Designing an antibody Fv against Escherichia coli CspG

This site on the cold shock-like protein CspG of Escherichia coli poses a mixed chemical problem. Exposed aromatic rings lie among loops bearing both positive and negative charges, so a binder has to cover a greasy surface while accommodating its polar rim. All the structures and binding outcomes described here were computed, and none was measured.

Target sequence: MSNKMTGLVKWFNADKGFGFITPDDGSKDVFVHFTAIQSNEFRTLNENQKVEFSIEQGQRGPAAANVVTL

Starting Fv: VH: EVQLVESGGGLVKPGGSLRLSCAASGFIFKDYTFHWVRQTPEKRLEWVATIRLQSSKIYFPDSVKGRFTISRDNAKNSLYLQMNSLRAEDTAVYYCAREFPGGNGWDPDSRFVWGQGTTVTVSS VL: DIVMTQTPLSLSVTPGQPASISCKSSQRVLDELGYNLLNWYLQKPGQSPQLLIYYADKLESGVPDRFSGSGSGTDFTLKISRVEAEDVGVYYCMQFYDSSLTFGGGTKVEIK

Folding the sequences together gives this model.
Amino acid sequence: MSNKMTGLVKWFNADKGFGFITPDDGSKDVFVHFTAIQSNEFRTLNENQKVEFSIEQGQRGPAAANVVTL
Amino acid sequence: EVQLVESGGGLVKPGGSLRLSCAASGFIFKDYTFHWVRQTPEKRLEWVATIRLQSSKIYFPDSVKGRFTISRDNAKNSLYLQMNSLRAEDTAVYYCAREFPGGNGWDPDSRFVWGQGTTVTVSS
Amino acid sequence: DIVMTQTPLSLSVTPGQPASISCKSSQRVLDELGYNLLNWYLQKPGQSPQLLIYYADKLESGVPDRFSGSGSGTDFTLKISRVEAEDVGVYYCMQFYDSSLTFGGGTKVEIK
């Protein structure tokens, strides 16, 4: 279980199904896959949207999990 | 086991309509983009339609735009192609295919899967 | 649309000899994660297309290692190190980089 964090969506490409979040604490940008998005039926994000998330370790490294738009 | 099974093909006169179905099993249907692709009698493979997750984006080539519609029913794990105003050049074997957006290549669920096809013949 | 140009249109190969098929895209198909969104398929008579190579250079499970893929960006190659009778059919490249799929025109591979 990772701590809950907040950040801004740096970019998200809905056709490709992924993007990056810039954490508010100044840590490295975090990869986000559309399957991690919980907050809307379209599972997409907009540039500069505020989000809450946690970080989990996957087979290809750290990724955002339980992403909720604020 | 991942499966895609197309149905609804047949013989139809020019100007007619057909509805194709694609029944899916063995994976989480709602997480996938789906495509219809056809193979002409000349063996060319042609893209026909795309529908993204939750029907958020739908795309067609100019050759079928305005005549074909694509839809999905995530509750029934089913994909549909409604073909109207059919022409002889629409004669083909129609395949459905799934695509996992943003796949990494390491997960078998990230790979394209094709159905077996259903034949549509448009002829007088 | 991204145009895929596949060459040659046909190959007639002596069994045990190598074969090489080229696929060029009109624009880059390399995504932001470093993956080339290009697959290779073989269609044997009476069958649906069968995946051989995914993401340009990755061998699908169950496909013999005499098949290999290479290239990046716009220029891609499928190689068969030693053609066998079971390799006969039509080979297609396919891009899935943008919201459409586009295919090469196909390469028919025959024995002798």

Numbering runs sequentially along each chain, and antibody residues are marked heavy or light. In the starting model, heavy F100 and P101 of CDR-H3 lay against the target around H33 and F34, while the backbone of heavy G102 hydrogen-bonded to that of target K16. Light E32 and L33 covered target W11, F18 and F31. Salt bridges joined heavy D31 to target R43, heavy R52 to target D15, and light E32 to target K16.

1. Heavy L53V+Q54L+G102S weakened the modelled interaction, and the starting design was kept. In CDR-H2, heavy L53 and Q54 had rested on target F34 and F42, respectively. The mutant could not be placed reliably, so its contacts are unknown. A serine may have crowded the close backbone approach of heavy G102 to target K16, but the three substitutions cannot be separated.

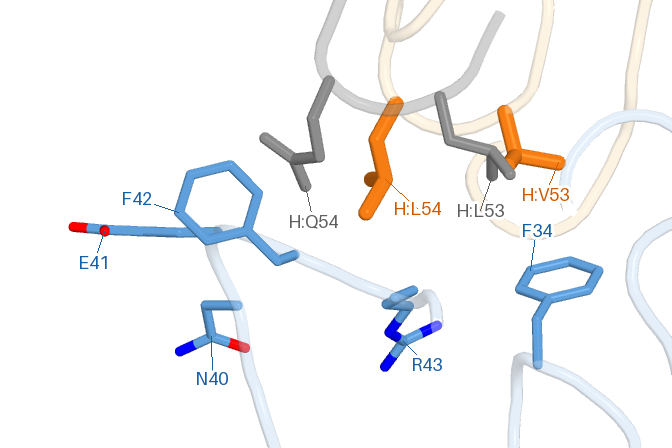
Heavy Q54L and L53V are shown with old side chains in gray, new ones in orange, and target residues including F34, F42 and R43 in blue. Each close-up shows one of several predicted models, with close polar atoms joined by dashes; the text goes by what most predictions agree on, which may be fewer bonds.

2. Heavy Q54L+K57R with light Y35D was superior by the score and became the best design so far. Heavy K57 had only grazed target D15, whereas arginine lay against it and formed a salt bridge. In CDR-L1, light Y35 had lacked a steady partner, and aspartate now paired with target R60. Heavy L54 kept the contact with target F42. The new charge pairs plausibly explain the gain, though neither was tested alone.

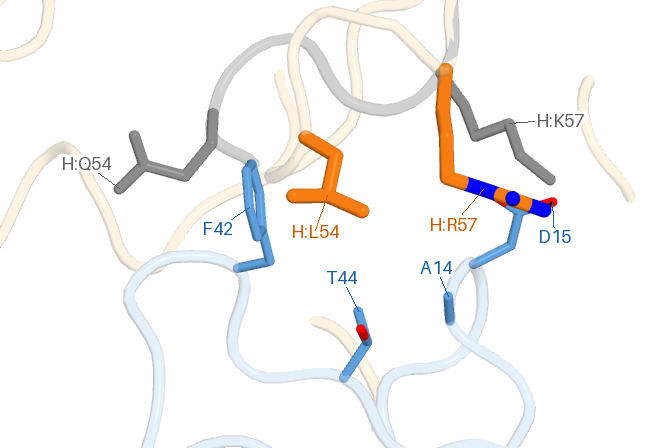
Heavy Q54L and K57R are shown near target D15 and F42, with the old binder laid onto the new pose.

3. With heavy N104D+G105P, the modelled interaction grew stronger, and both CDR-H3 substitutions were carried forward. Aspartate turned the marginal contact of heavy N104 with target R60 into a salt bridge. Heavy P105 brushed the same arginine, where glycine had made no steady contact, and light L33 now packed against it too. A guanidinium group can engage several carboxylates, which probably suited this acidic setting; proline may also have stiffened the loop.

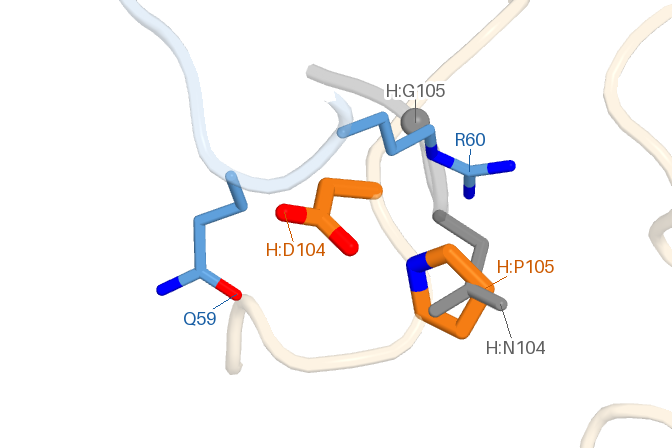
Heavy N104D and G105P are shown beside target Q59 and R60.

4. Heavy W106T with light Y97D scored as inferior to the best design so far and was dropped. Two faint contacts became defined ones: heavy T106 hydrogen-bonded to target Q59, and light D97 formed a salt bridge with target K16. Elsewhere, heavy R52 and Y59 lost their packing against target D15 as heavy R57 gained it, and heavy L54 shifted from target F42 to R43. That rearrangement may have cost more than the new bonds returned.

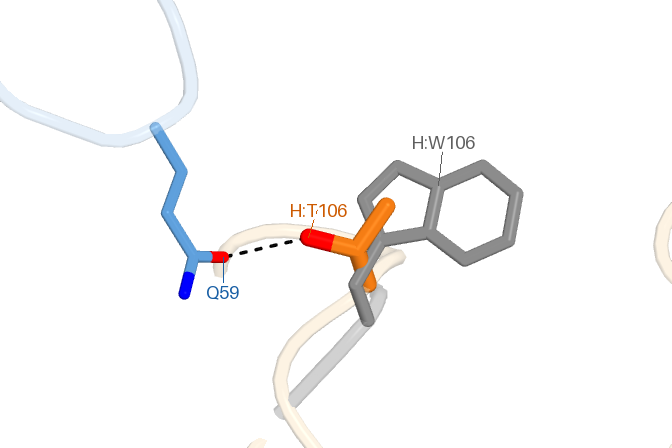
Heavy W106T is shown next to target Q59.

5. Heavy P101L+G102Y with light L33V was far less likely to bind, by the model, and was discarded. No dependable pose emerged. Heavy P101 and G102 had made backbone hydrogen bonds to target H33, the glycine also bonding to target K16, while light L33 had touched target F18, F31 and R60. A tyrosine may not fit where the backbone comes so close, and the shorter valine may have covered the rings less well.

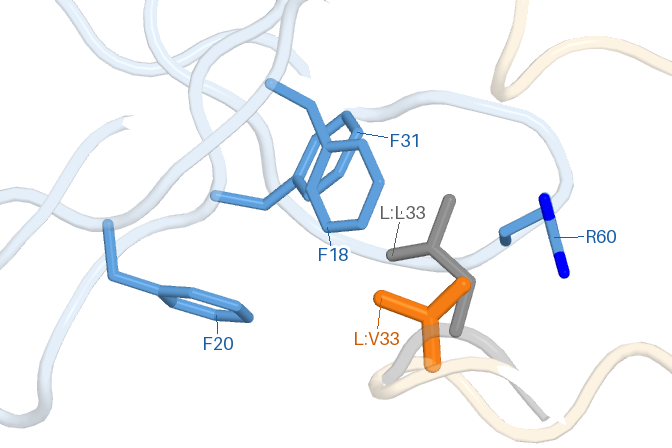
Light L33V is shown with target F18, F20, F31 and R60.

6. Combining heavy R57K+G102S with light D35Y made the modelled interaction much weaker, and nothing was retained. The two reversions replaced residues that had formed salt bridges with target D15 and R60. As in the earlier mutants lacking heavy G102, the complex had no trustworthy arrangement. This suggested a need for glycine there, although other substitutions always accompanied its loss.

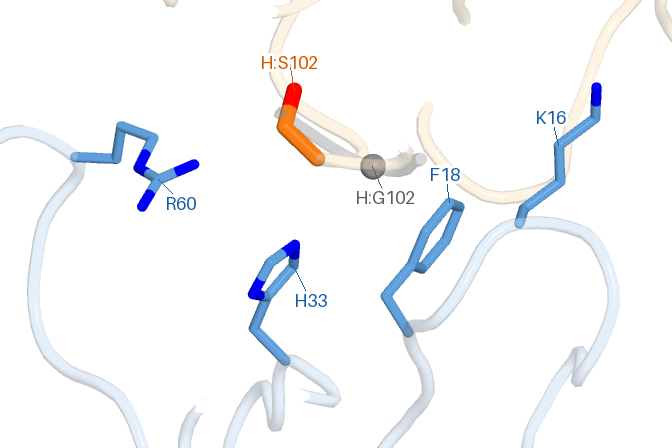
Heavy G102S is shown among target K16, F18, H33 and R60.

7. Heavy F100R with light Y97D was far inferior by the score and was set aside. The phenylalanine had lain against target H33 and F34, but arginine only skimmed target H33 and T35. Light D97 again paired with target K16, without rescuing the design. Since the same light substitution accompanied a smaller setback in mutant 4, losing the ring was the likelier source of the extra damage.

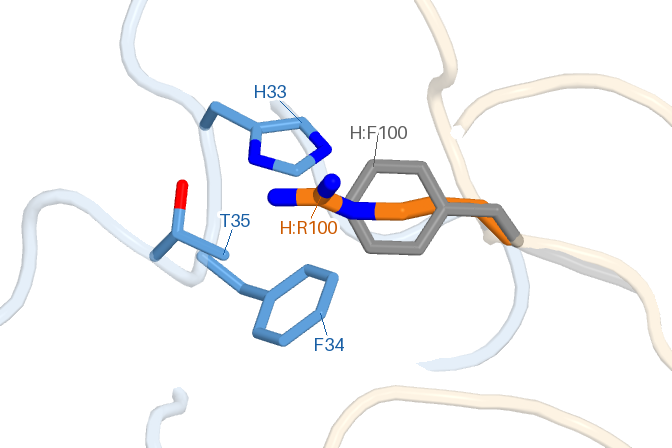
Heavy F100R is shown with target H33, F34 and T35.

8. Heavy R52K+L53I was more likely to bind, by the model, and became the best design so far. Heavy K52 stayed against target D15 but gave up the arginine's salt bridge and its hydrogen bond to the target backbone. Light S99 gained a hydrogen bond to that aspartate, and heavy I53 covered target F34 as leucine had. These contacts do not readily explain the improvement.

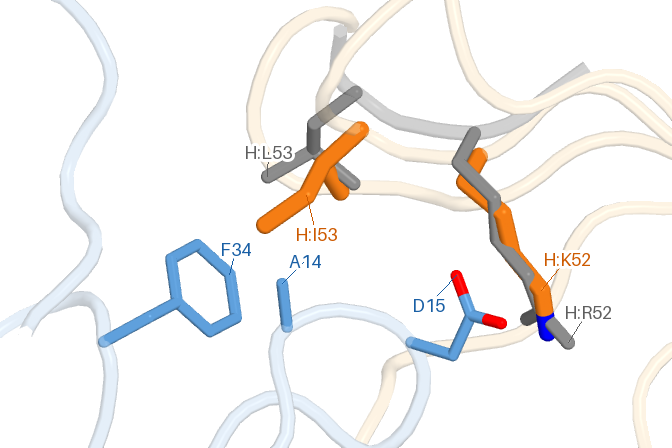
Heavy R52K and L53I are shown near target A14, D15 and F34.

9. The modelled interaction weakened with heavy R57K+P101L, so neither substitution was kept. Heavy K57 preserved the salt bridge to target D15 but lacked the arginine's packing. Heavy L101 kept its backbone bond to target H33, while its side chain met target K16 and G17 in place of F34. Heavy D31 also left target F34, and light L33 no longer packed against target R60. Either substitution could have been responsible.

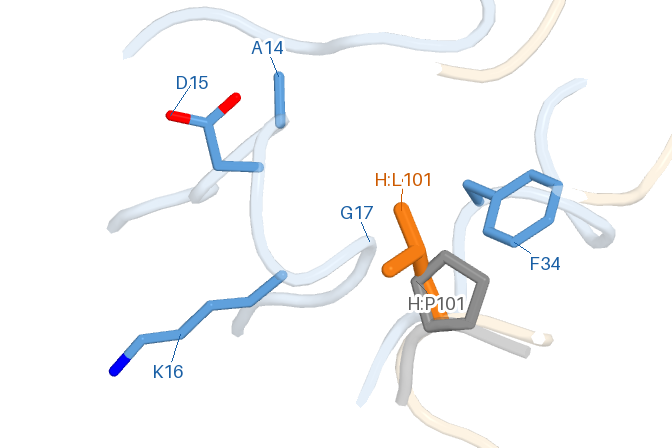
Heavy P101L is shown with target D15, K16, G17 and F34.

10. Heavy R57K+F100N with light D35Y was much less likely to bind in the model and was not pursued. Its pose was too uncertain to interpret. Heavy F100 had spanned target H33, F34 and T35, a surface that a small polar amide would probably cover poorly. The reversions also changed the partners of target D15 and R60, so the blame may be shared.

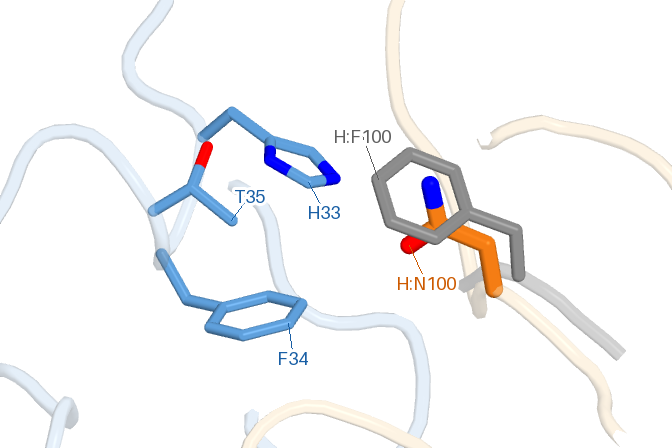
Heavy F100N is shown beside target H33, F34 and T35.

11. Heavy K52R+F100Q with light S99L proved greatly inferior by the score, leaving the best design so far unchanged. Again there was no reliable pose. Leucine lacks the hydroxyl of light S99, which had hydrogen-bonded to target D15, and glutamine removed the ring from target H33, F34 and T35. Heavy R52 had sat against target D15 in earlier designs, making the other two substitutions more suspect.

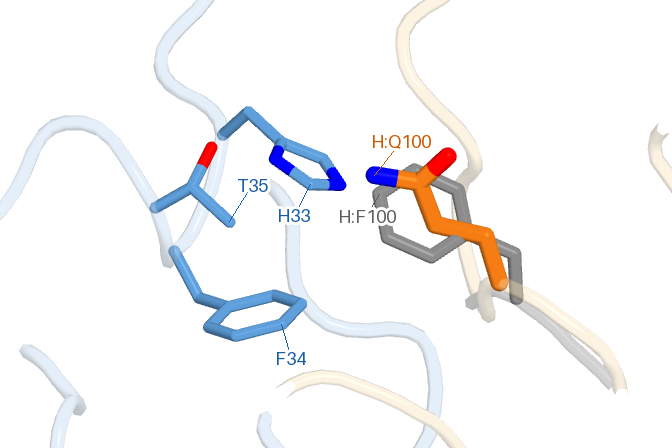
Heavy F100Q is shown near target H33, F34 and T35.

12. Heavy R57N+F100L+W106N gave a weaker modelled interaction and was dropped. Heavy N57 offered target D15 a hydrogen bond in place of a salt bridge, and heavy N106 scarcely reached target Q59, where tryptophan had rested. Heavy L100 held target F34 but lost H33 and T35. The setback was milder than with polar replacements of heavy F100, suggesting that a hydrophobic side chain did part of the ring's job.

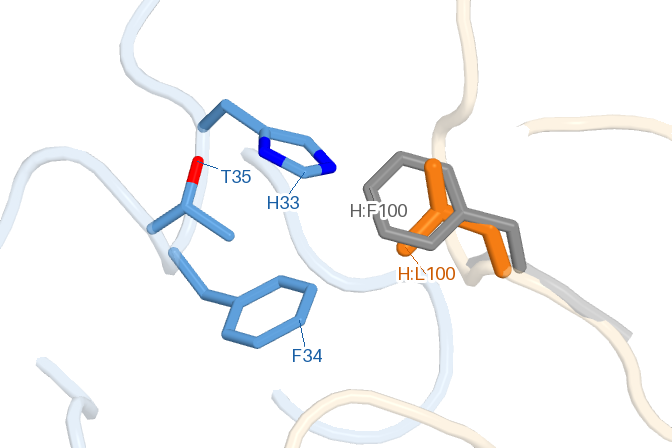
Heavy F100L is shown alongside target H33, F34 and T35.

13. Heavy K52L+G103W left the Fv far less likely to bind, by the model, and was rejected. Heavy L52 still touched target D15. Heavy W103 lay on target F31 and H33, where glycine had only brushed target H33 and R60. However, heavy G102 lost its bond to target H33, and heavy L54 and Y59 lost packing against target F42 and D15. The indole may have displaced the loop, and leucine may have been a poor neighbor for a carboxylate.

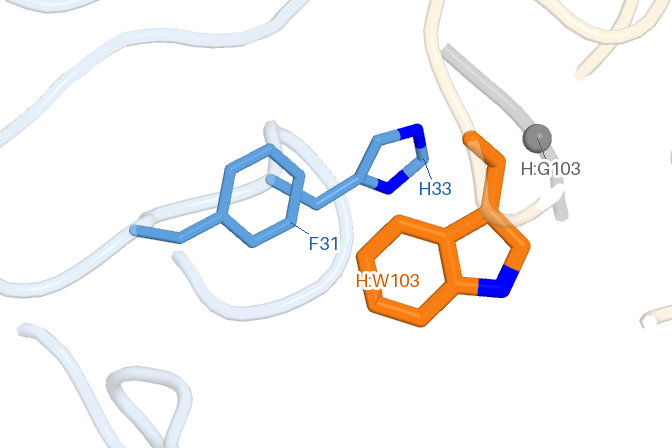
Heavy G103W is shown with target F31 and H33.

14. Heavy R57M+W106T with light E32Y was inferior by the score and was not kept. Light Y32 extended its coverage of target W11 and F18 to F20 but lost the salt bridge to target K16. Heavy M57 likewise touched target D15 without pairing with its charge, and heavy T106 exchanged packing against target Q59 for a hydrogen bond. Heavy K52 picked up a salt bridge to target D15, but the gains apparently fell short of the losses.

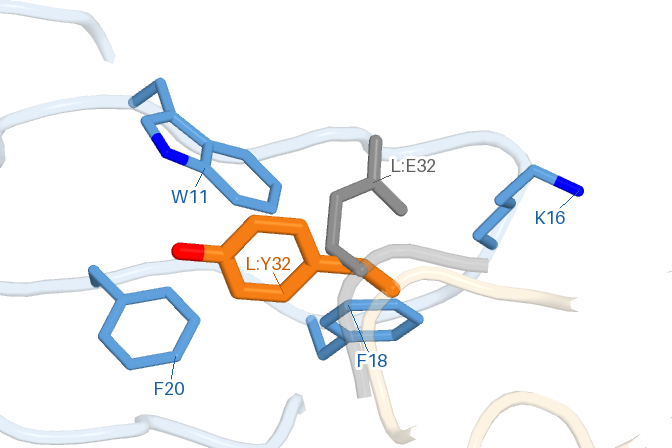
Light E32Y is shown among target W11, K16, F18 and F20.

15. Heavy I53L+P101L left the modelled interaction about the same, so the best design so far stood. Heavy L53 covered target F34 as isoleucine had. Heavy L101 traded target F34 for D15, K16 and G17, keeping its backbone bond to target H33. Proline therefore seemed dispensable, which points toward heavy R57K as the liability in mutant 9 without proving it.

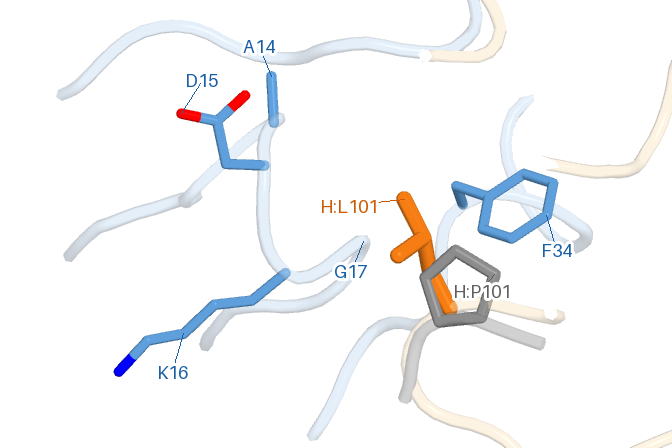
Heavy P101L is shown near target D15, K16, G17 and F34.

The best design overall was mutant 8, carrying heavy R52K+L53I+Q54L+K57R+N104D+G105P and light Y35D. It was far superior to the start by the score, and its interface was predicted with moderate confidence.

Final Fv: VH: EVQLVESGGGLVKPGGSLRLSCAASGFIFKDYTFHWVRQTPEKRLEWVATIKILSSRIYFPDSVKGRFTISRDNAKNSLYLQMNSLRAEDTAVYYCAREFPGGDPWDPDSRFVWGQGTTVTVSS VL: DIVMTQTPLSLSVTPGQPASISCKSSQRVLDELGDNLLNWYLQKPGQSPQLLIYYADKLESGVPDRFSGSGSGTDFTLKISRVEAEDVGVYYCMQFYDSSLTFGGGTKVEIK

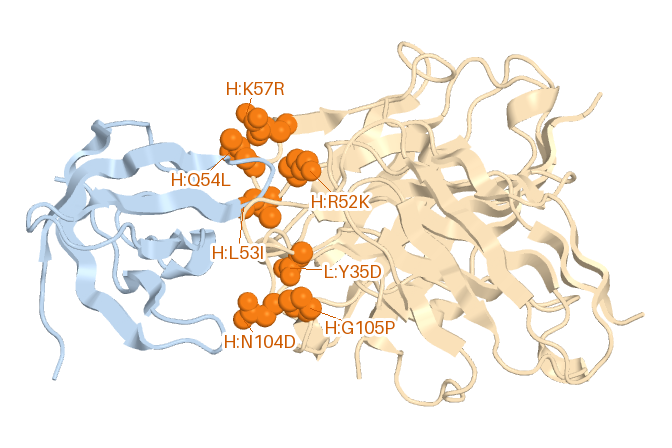
The whole final complex is shown with the target in pale blue, the binder in pale orange, and side chains that differ from the start as orange spheres.

The predictions favor a hydrophobic center ringed by complementary charges, though every substitution was tested in company. At the center, they prefer phenylalanine at heavy 100 against target H33, F34 and T35, beside glycines at heavy 102 and 103 that probably let the backbone come close. Light L33 covers target F18 and F31, and heavy L54 meets target F42. Heavy 53 appears to accept leucine or isoleucine, and heavy 101 proline or leucine.

At the rim, the predictions favor aspartates at heavy 104 and light 35 for target R60, arginine at heavy 57 for target D15, and glutamate at light 32 for target K16, with heavy D31 paired to target R43. They argue against polar replacements of heavy F100, added bulk at the two glycines, aspartate at light 97, and trading established salt bridges for more hydrophobic contact.